Designing a minibinder against CLH_1126

The starting design is a 76-residue, three-helix minibinder that lays its first and third helices against a mostly helical face of the UPF0297 protein CLH_1126 from Clostridium botulinum. Every structure and effect on binding here comes from computation, not experiment.

Target: MSKNIEHTMQFDLNKTKEALTKAILTEVYDSLQQKGYNPINQLVGYLISGDPTYITNYNGARALVRKLERDEILEEVIKSYLEIK

Starting design: PSIEELLKEIKKLIEEIVERLEEKGGKKEARKLAKKLYDLAIELVKEYPDISEELKKTLKKIIRQAKVIIEEIKNQ

The predicted pose of the binder on its target:
């Protein structure tokens, strides 16, 4: 496989993987909102502290965040905000 | 199947999973699709051991996220 084709496929796969992470985090956001929390405050508290109790048990949201890598989440959020490819 | 075909199918599966997760009642179908994604991504890593370390790392992250969806995304 040529390097040019693999580079393009890597870029596409990265963008697709980011969409999956976004969808999973959106599920967590929605669960927090439905339970009456400010979802941003709770997610920020979780990401800074590592304490999953910031995230409601409702709809399995706490179990979801416990199985995600926080550094991976932060990396993708920063890349998305800065529009880095 | 070629690596290109496998990667295109992985992309398609992820897009479908994202759509199902956005729909009311789509979580059961999303888990079914995530099982297919998990199996396909593992197959790709096994069939193409010579892929770049960067591509392999991305596929391993996808495998982990597929497993999270299978195990933790519950029906409502």
């Amino acid at each position: 496989m040529s390097k040019n084709i693999e580079h393009t496929m890597q870029f596409d796969l990265n963008k697709t993987k980011e969409a999956l992470t976004k969808a999973i985090l959106t599920e967590v956001y929605d669960s927090l909102q439905q339970k009456g929390y400010n979802p941003i405050n709770q997610l920020v508290g979780y990401l800074i502290s590592g304490d999953p109790t910031y995230i409601t048990n409702y709809n399995g949201a706490r179990a979801l965040v416990r199985k995600l890598e926080r550094d991976e989440i932060l990396e993708e959020v920063i890349k998305s905000y800065l529009e880095i490819k | 199947p070629s690596i290109e075909e496998l990667l295109k199918e992985i992309k398609k599966l992820i897009e479908e999973i994202v759509e199902r997760l956005e729909e009311k009642g789509g979580k059961k179908e999303a888990r079914k699709l995530a099982k297919k994604l998990y199996d396909l991504a593992i197959e790709l890593v096994k069939e193409y051991p010579d892929i770049s370390e960067e591509l392999k790392k991305t596929l391993k992250k996808i495998i982990r996220q597929a497993k999270v969806i299978i195990e933790e995304i519950k029906n409502q």

The binder covers a hydrophobic strip formed by target M9, L13, L20 and I24, with salt bridges to target E27, K67 and E72 nearby. Each new design makes replacements in the current lead, the best binder so far.

The first design changes I to L at position 17, I to W at position 69 and Q to Y at position 76. Both isoleucines touch target L20, the second also I24, while the glutamine meets target N59. Our model suggests that these replacements hinder recognition. Binder L17 keeps its contact and Y76 gains hydrogen bonds to the target backbone, but W69 leaves target L20 and reaches A23 and L64, perhaps crowding its neighbors.

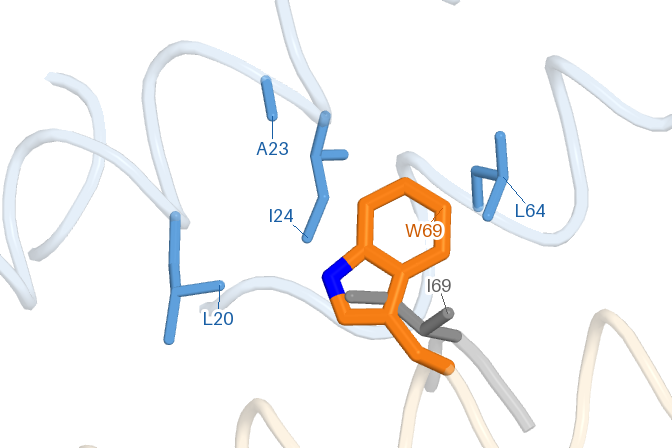
I to W at position 69, with the old side chain gray, the new one orange and target L20, A23, I24 and L64 blue. Here and below, any dashes link polar atoms that lie close in one sampled model; the description keeps to bonds found in a majority of the models.

Next come E to V at position 54, K to V at position 61 and V to K at position 68, third-helix sites touching target Q10, K17 with E72, and K67, respectively. Relative to the start, predicted association is far weaker. No reliable pose emerges, though a lysine beside target K67 could be repelled.

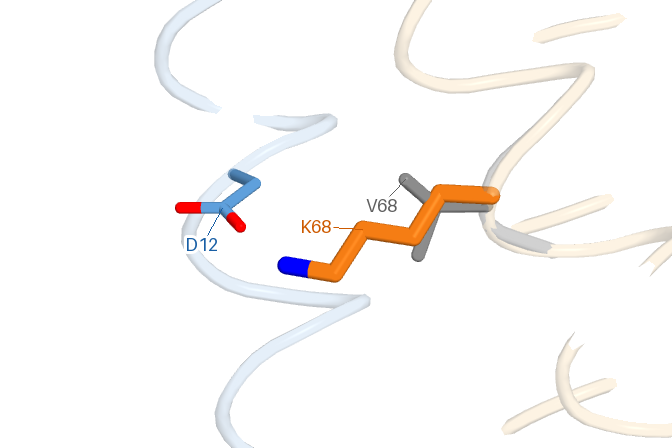
V to K at position 68 with target D12, the old binder overlaid on the new pose.

Another design changes I to V at position 14, Y to F at position 48 and V to I at position 68. Binder I14 touches target T16 and L20, loop residue Y48 has no lasting contact, and binder V68 meets target K67. Predicted affinity rises sharply, making this the current lead. Binder V14 keeps its partners, F48 stays off the interface and I68 adds target I24. Better hydrophobic fit is plausible, but no single replacement can take credit.

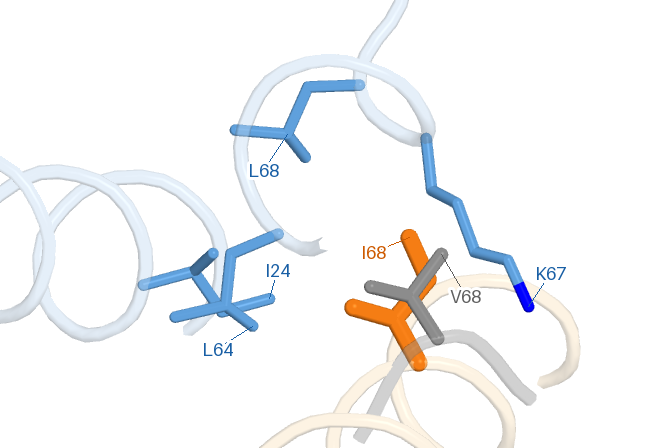
V to I at position 68, with target I24, L64, K67 and L68.

L to H at position 55 alters a third-helix leucine resting on target M9, Q10 and L13. In the model, this looks like a worse binder than the current lead. Histidine adds hydrogen bonds to target E6 and Q10, but binder S52 and T58 lose theirs to target E6 and N14. A polar ring may suit this greasy patch less well.

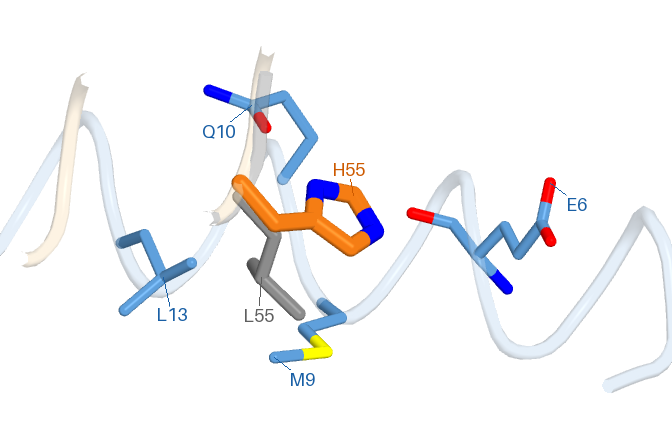
L to H at position 55, with target E6, M9, Q10 and L13.

V to K at position 14, K to Q at position 61 and Q to I at position 65 come together. The valine touches target T16 and L20, the lysine target K17, and the glutamine target L20, T21 and I24. The model suggests poorer recognition. The binder shifts, with Q61 reaching target L13 and I65 target T16. Binder K14 loses target L20, possibly because its charge suits that surface poorly.

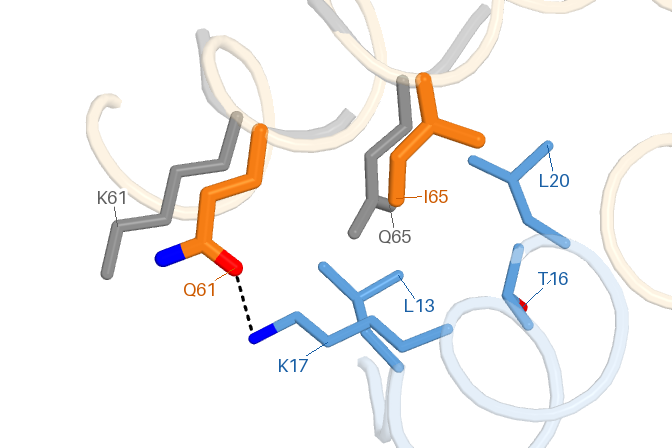
Q to I at position 65 and K to Q at position 61, with target L13, T16, K17 and L20, the old binder overlaid on the new pose.

The next design combines E to V at position 54, R to K at position 64 and Q to I at position 65, whose old partners include target Q10, E72 and T21, respectively. Predicted association is essentially unchanged, so the current lead stays. Binder K64 pairs with target E69 and E72, while I65 gives up the hydrogen bond to target T21. Gains and losses may cancel.

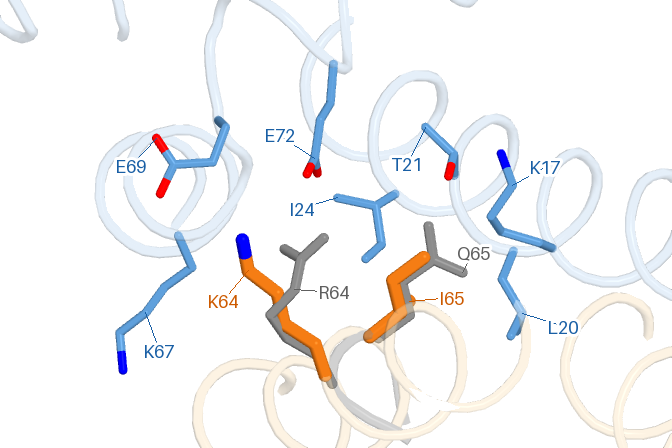
Q to I at position 65 and R to K at position 64, with target L20, T21, E69 and E72.

L to Y at position 21, E to H at position 54 and I to F at position 68 follow. The leucine grazes target A23 and E27, the glutamate meets target Q10, and the isoleucine target I24 and K67. Predicted affinity drops steeply. The model cannot settle on a pose, so contacts offer no explanation.

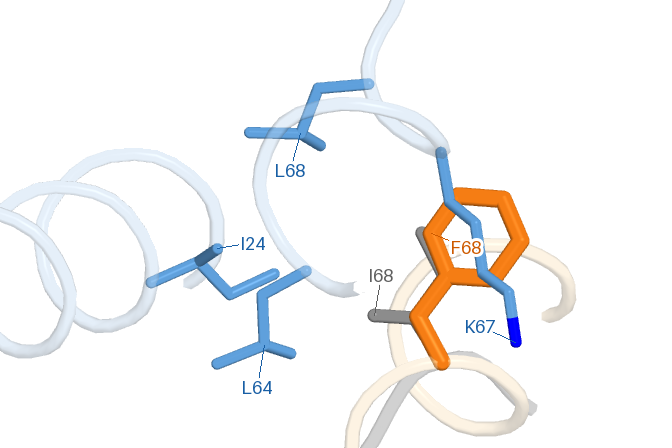
I to F at position 68, with target I24, L64, K67 and L68.

Now consider V to L at position 14, E to V at position 54 and T to F at position 58. The first two sites cover target T16, L20 and Q10, and the threonine hydrogen-bonds to target Q10 and N14. This looks like a far worse binder in the model, with no dependable placement. Phenylalanine cannot make those hydrogen bonds, which may contribute.

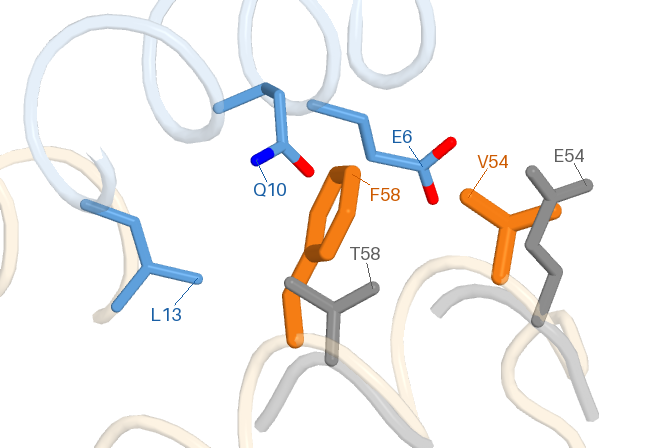
T to F at position 58 and E to V at position 54, with target E6, Q10 and L13, the old binder overlaid on the new pose.

K to V at position 11, E to H at position 54 and Q to W at position 65 replace residues that respectively brush target T16, touch Q10 and hydrogen-bond to T21. Our model suggests greatly hindered recognition. Binder W65 leaves target L20 for L68 and E72, and binder K61 sits close to target K17. Bulk and charge repulsion may both matter.

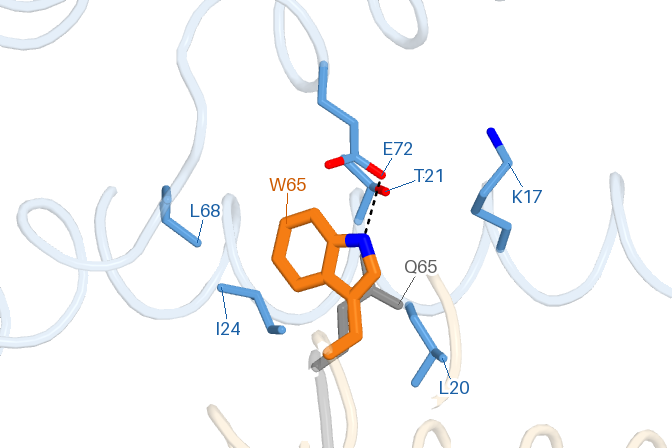
Q to W at position 65, with target L20, T21, I24, L68 and E72.

Q to I at position 65, alone, replaces the glutamine that lies on target L20 and I24 and hydrogen-bonds to T21. Predicted association strengthens slightly, and this becomes the current lead. Of those partners, isoleucine keeps only target L20. A nonpolar neighbor for that leucine may be worth more than the hydrogen bond.

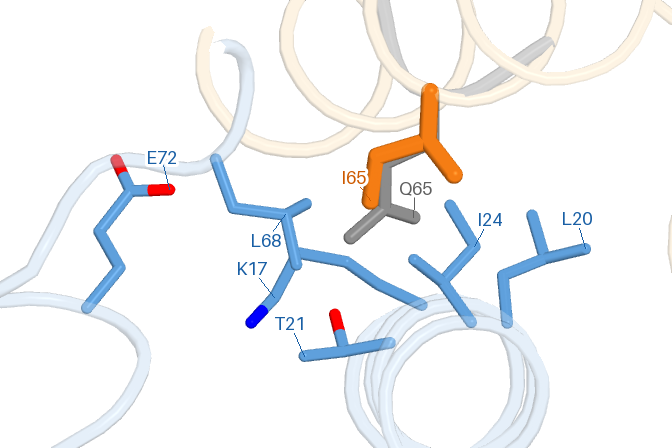
Q to I at position 65, with target K17, L20, T21 and I24.

K to Q at position 11 removes a first-helix charge that scarcely reaches target T16. Predicted affinity is flat, and the lysine stays. Glutamine only skims target D12 and T16, suggesting a peripheral site.

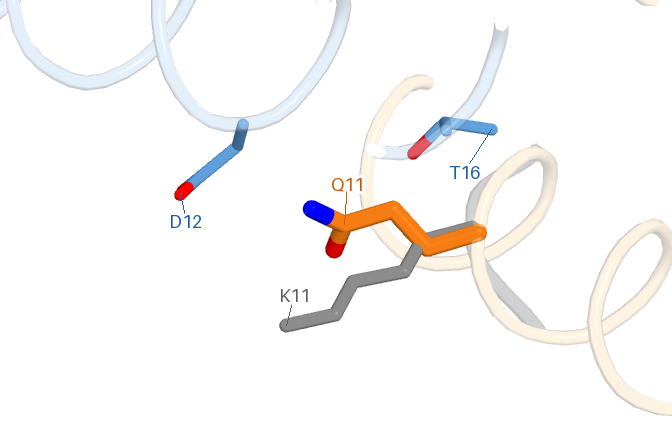
K to Q at position 11, with target D12 and T16.

S to Y at position 52, I to Y at position 68 and I to F at position 73 put rings at sites touching target E6, K67 and L64, respectively. The modelled binder looks far worse than the current lead. Each ring keeps its partner, but the serine's hydrogen bond disappears, as does binder E71's salt bridge to target K67. The added bulk may disturb these polar contacts.

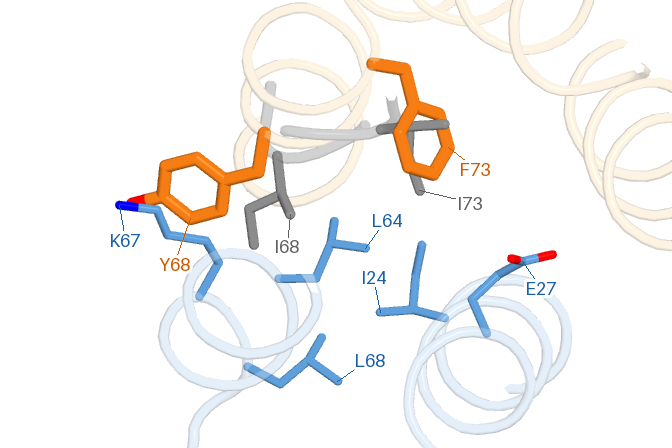
I to Y at position 68 and I to F at position 73, with target I24, L64 and K67.

Next are L to Y at position 55, L to M at position 59 and Q to Y at position 76. Both leucines touch target L13, and the glutamine hydrogen-bonds to target N59. The model suggests these replacements hinder recognition. Their partners remain, but that hydrogen bond goes, along with binder T58's to target N14. Larger side chains may fit less neatly.

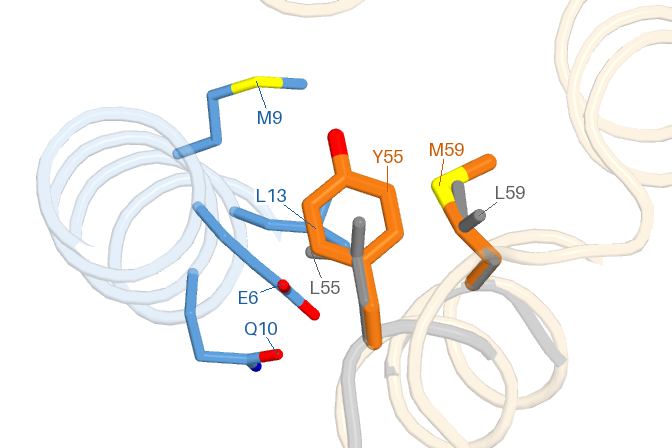
L to Y at position 55 and L to M at position 59, with target M9, Q10 and L13.

E to W at position 71 replaces a third-helix glutamate paired with target K67. Predicted association hardly changes, and the glutamate is kept. Tryptophan finds no consistent partner, so the salt bridge appears dispensable.

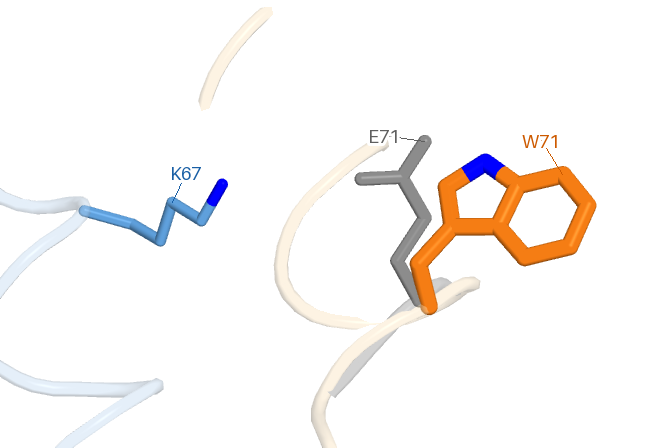
E to W at position 71, with target K67.

Another design makes K to R at position 27, K to Q at position 61 and I to L at position 65. Binder K27, on the second helix, pairs with target E27. Binder K61 meets target K17 and E72, and binder I65 touches target L20. Predicted affinity goes up, giving a new current lead. Arginine keeps the salt bridge, glutamine retains target K17, and leucine spans target K17, L20 and I24. Broader packing and less repulsion near target K17 could both contribute.

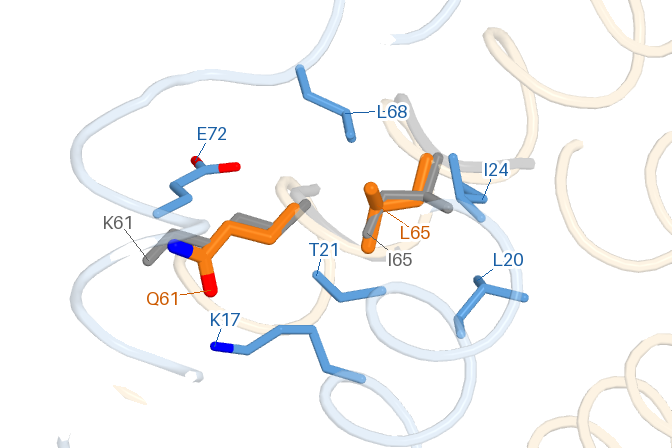
I to L at position 65 and K to Q at position 61, with target K17, L20, I24 and E72.

I to V at position 68 shortens a side chain resting on target K67. The modelled binder looks neither better nor worse, so isoleucine stays. Valine touches target K67 and L68, suggesting that either branched residue suffices in this setting.

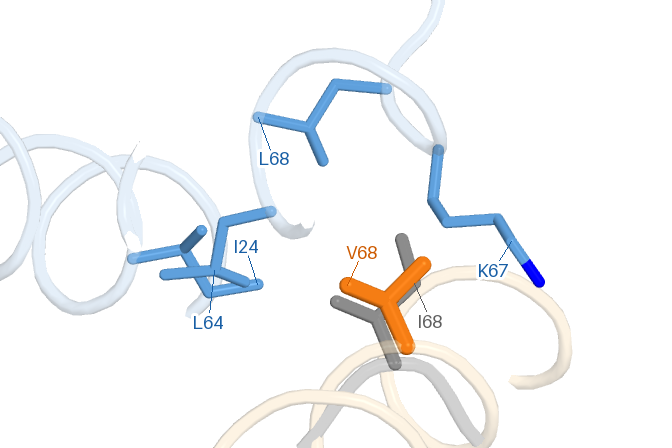
I to V at position 68, with target I24, L64, K67 and L68.

L to H at position 21, L to H at position 55 and I to M at position 62 come together. The first site grazes target A23 and E27, while the others cover target M9, Q10, L13 and K17. Our model suggests much poorer recognition, and the pose is uncertain. Binder H55 was unfavorable alone and may share the blame.

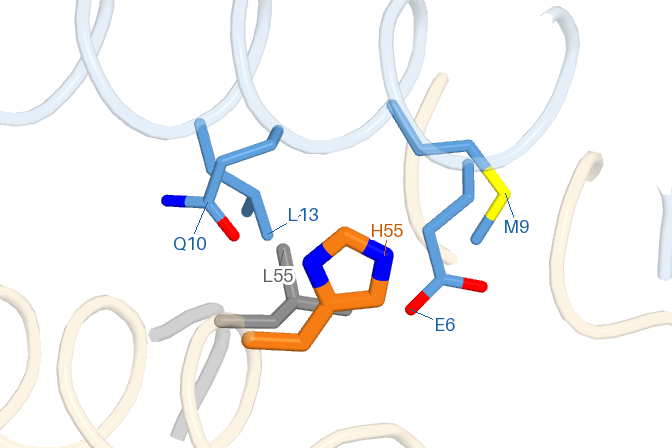
L to H at position 55, with target E6, M9, Q10 and L13.

The best design overall carries V14, R27, F48, Q61, L65 and I68. It has a confidently modelled interface and is predicted to bind far better than the start.

Final design: PSIEELLKEIKKLVEEIVERLEEKGGRKEARKLAKKLYDLAIELVKEFPDISEELKKTLKQIIRLAKIIIEEIKNQ

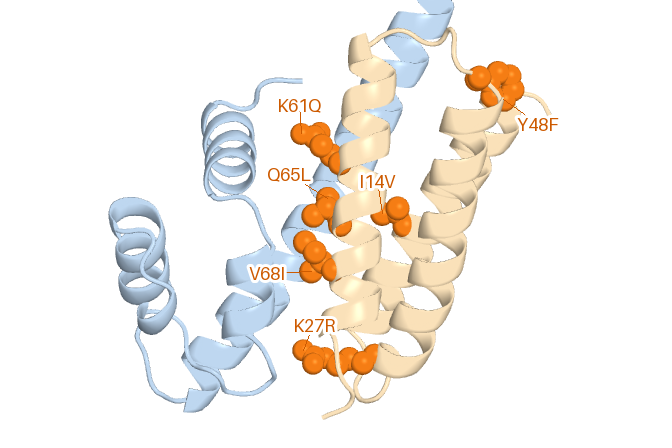
The final complex, with the target pale blue, the binder pale orange and side chains that differ from the start as orange spheres.

The predictions favor medium-sized aliphatic side chains along the target's hydrophobic strip. Binder I3, L7, L55, L59 and I62 cover target M9 and L13, while binder V14, L65 and I69 cover target L20 and I24. Single replacements favor leucine over histidine at position 55, slightly favor isoleucine over glutamine at 65, and allow valine or isoleucine at 68.

Around that strip, the favored design keeps small hydrogen-bonding residues at 52 and 58, a neutral residue at 61 beside target K17, and positive charges at 27 and 64 facing target glutamates, though none of these was tested alone. Binder positions 11 and 71 appear tolerant. The predictions discourage lysine at 14 or 68 and aromatic rings at 52, 55, 58, 65, 68 or 69, with the caution that most of those replacements came in combination with others.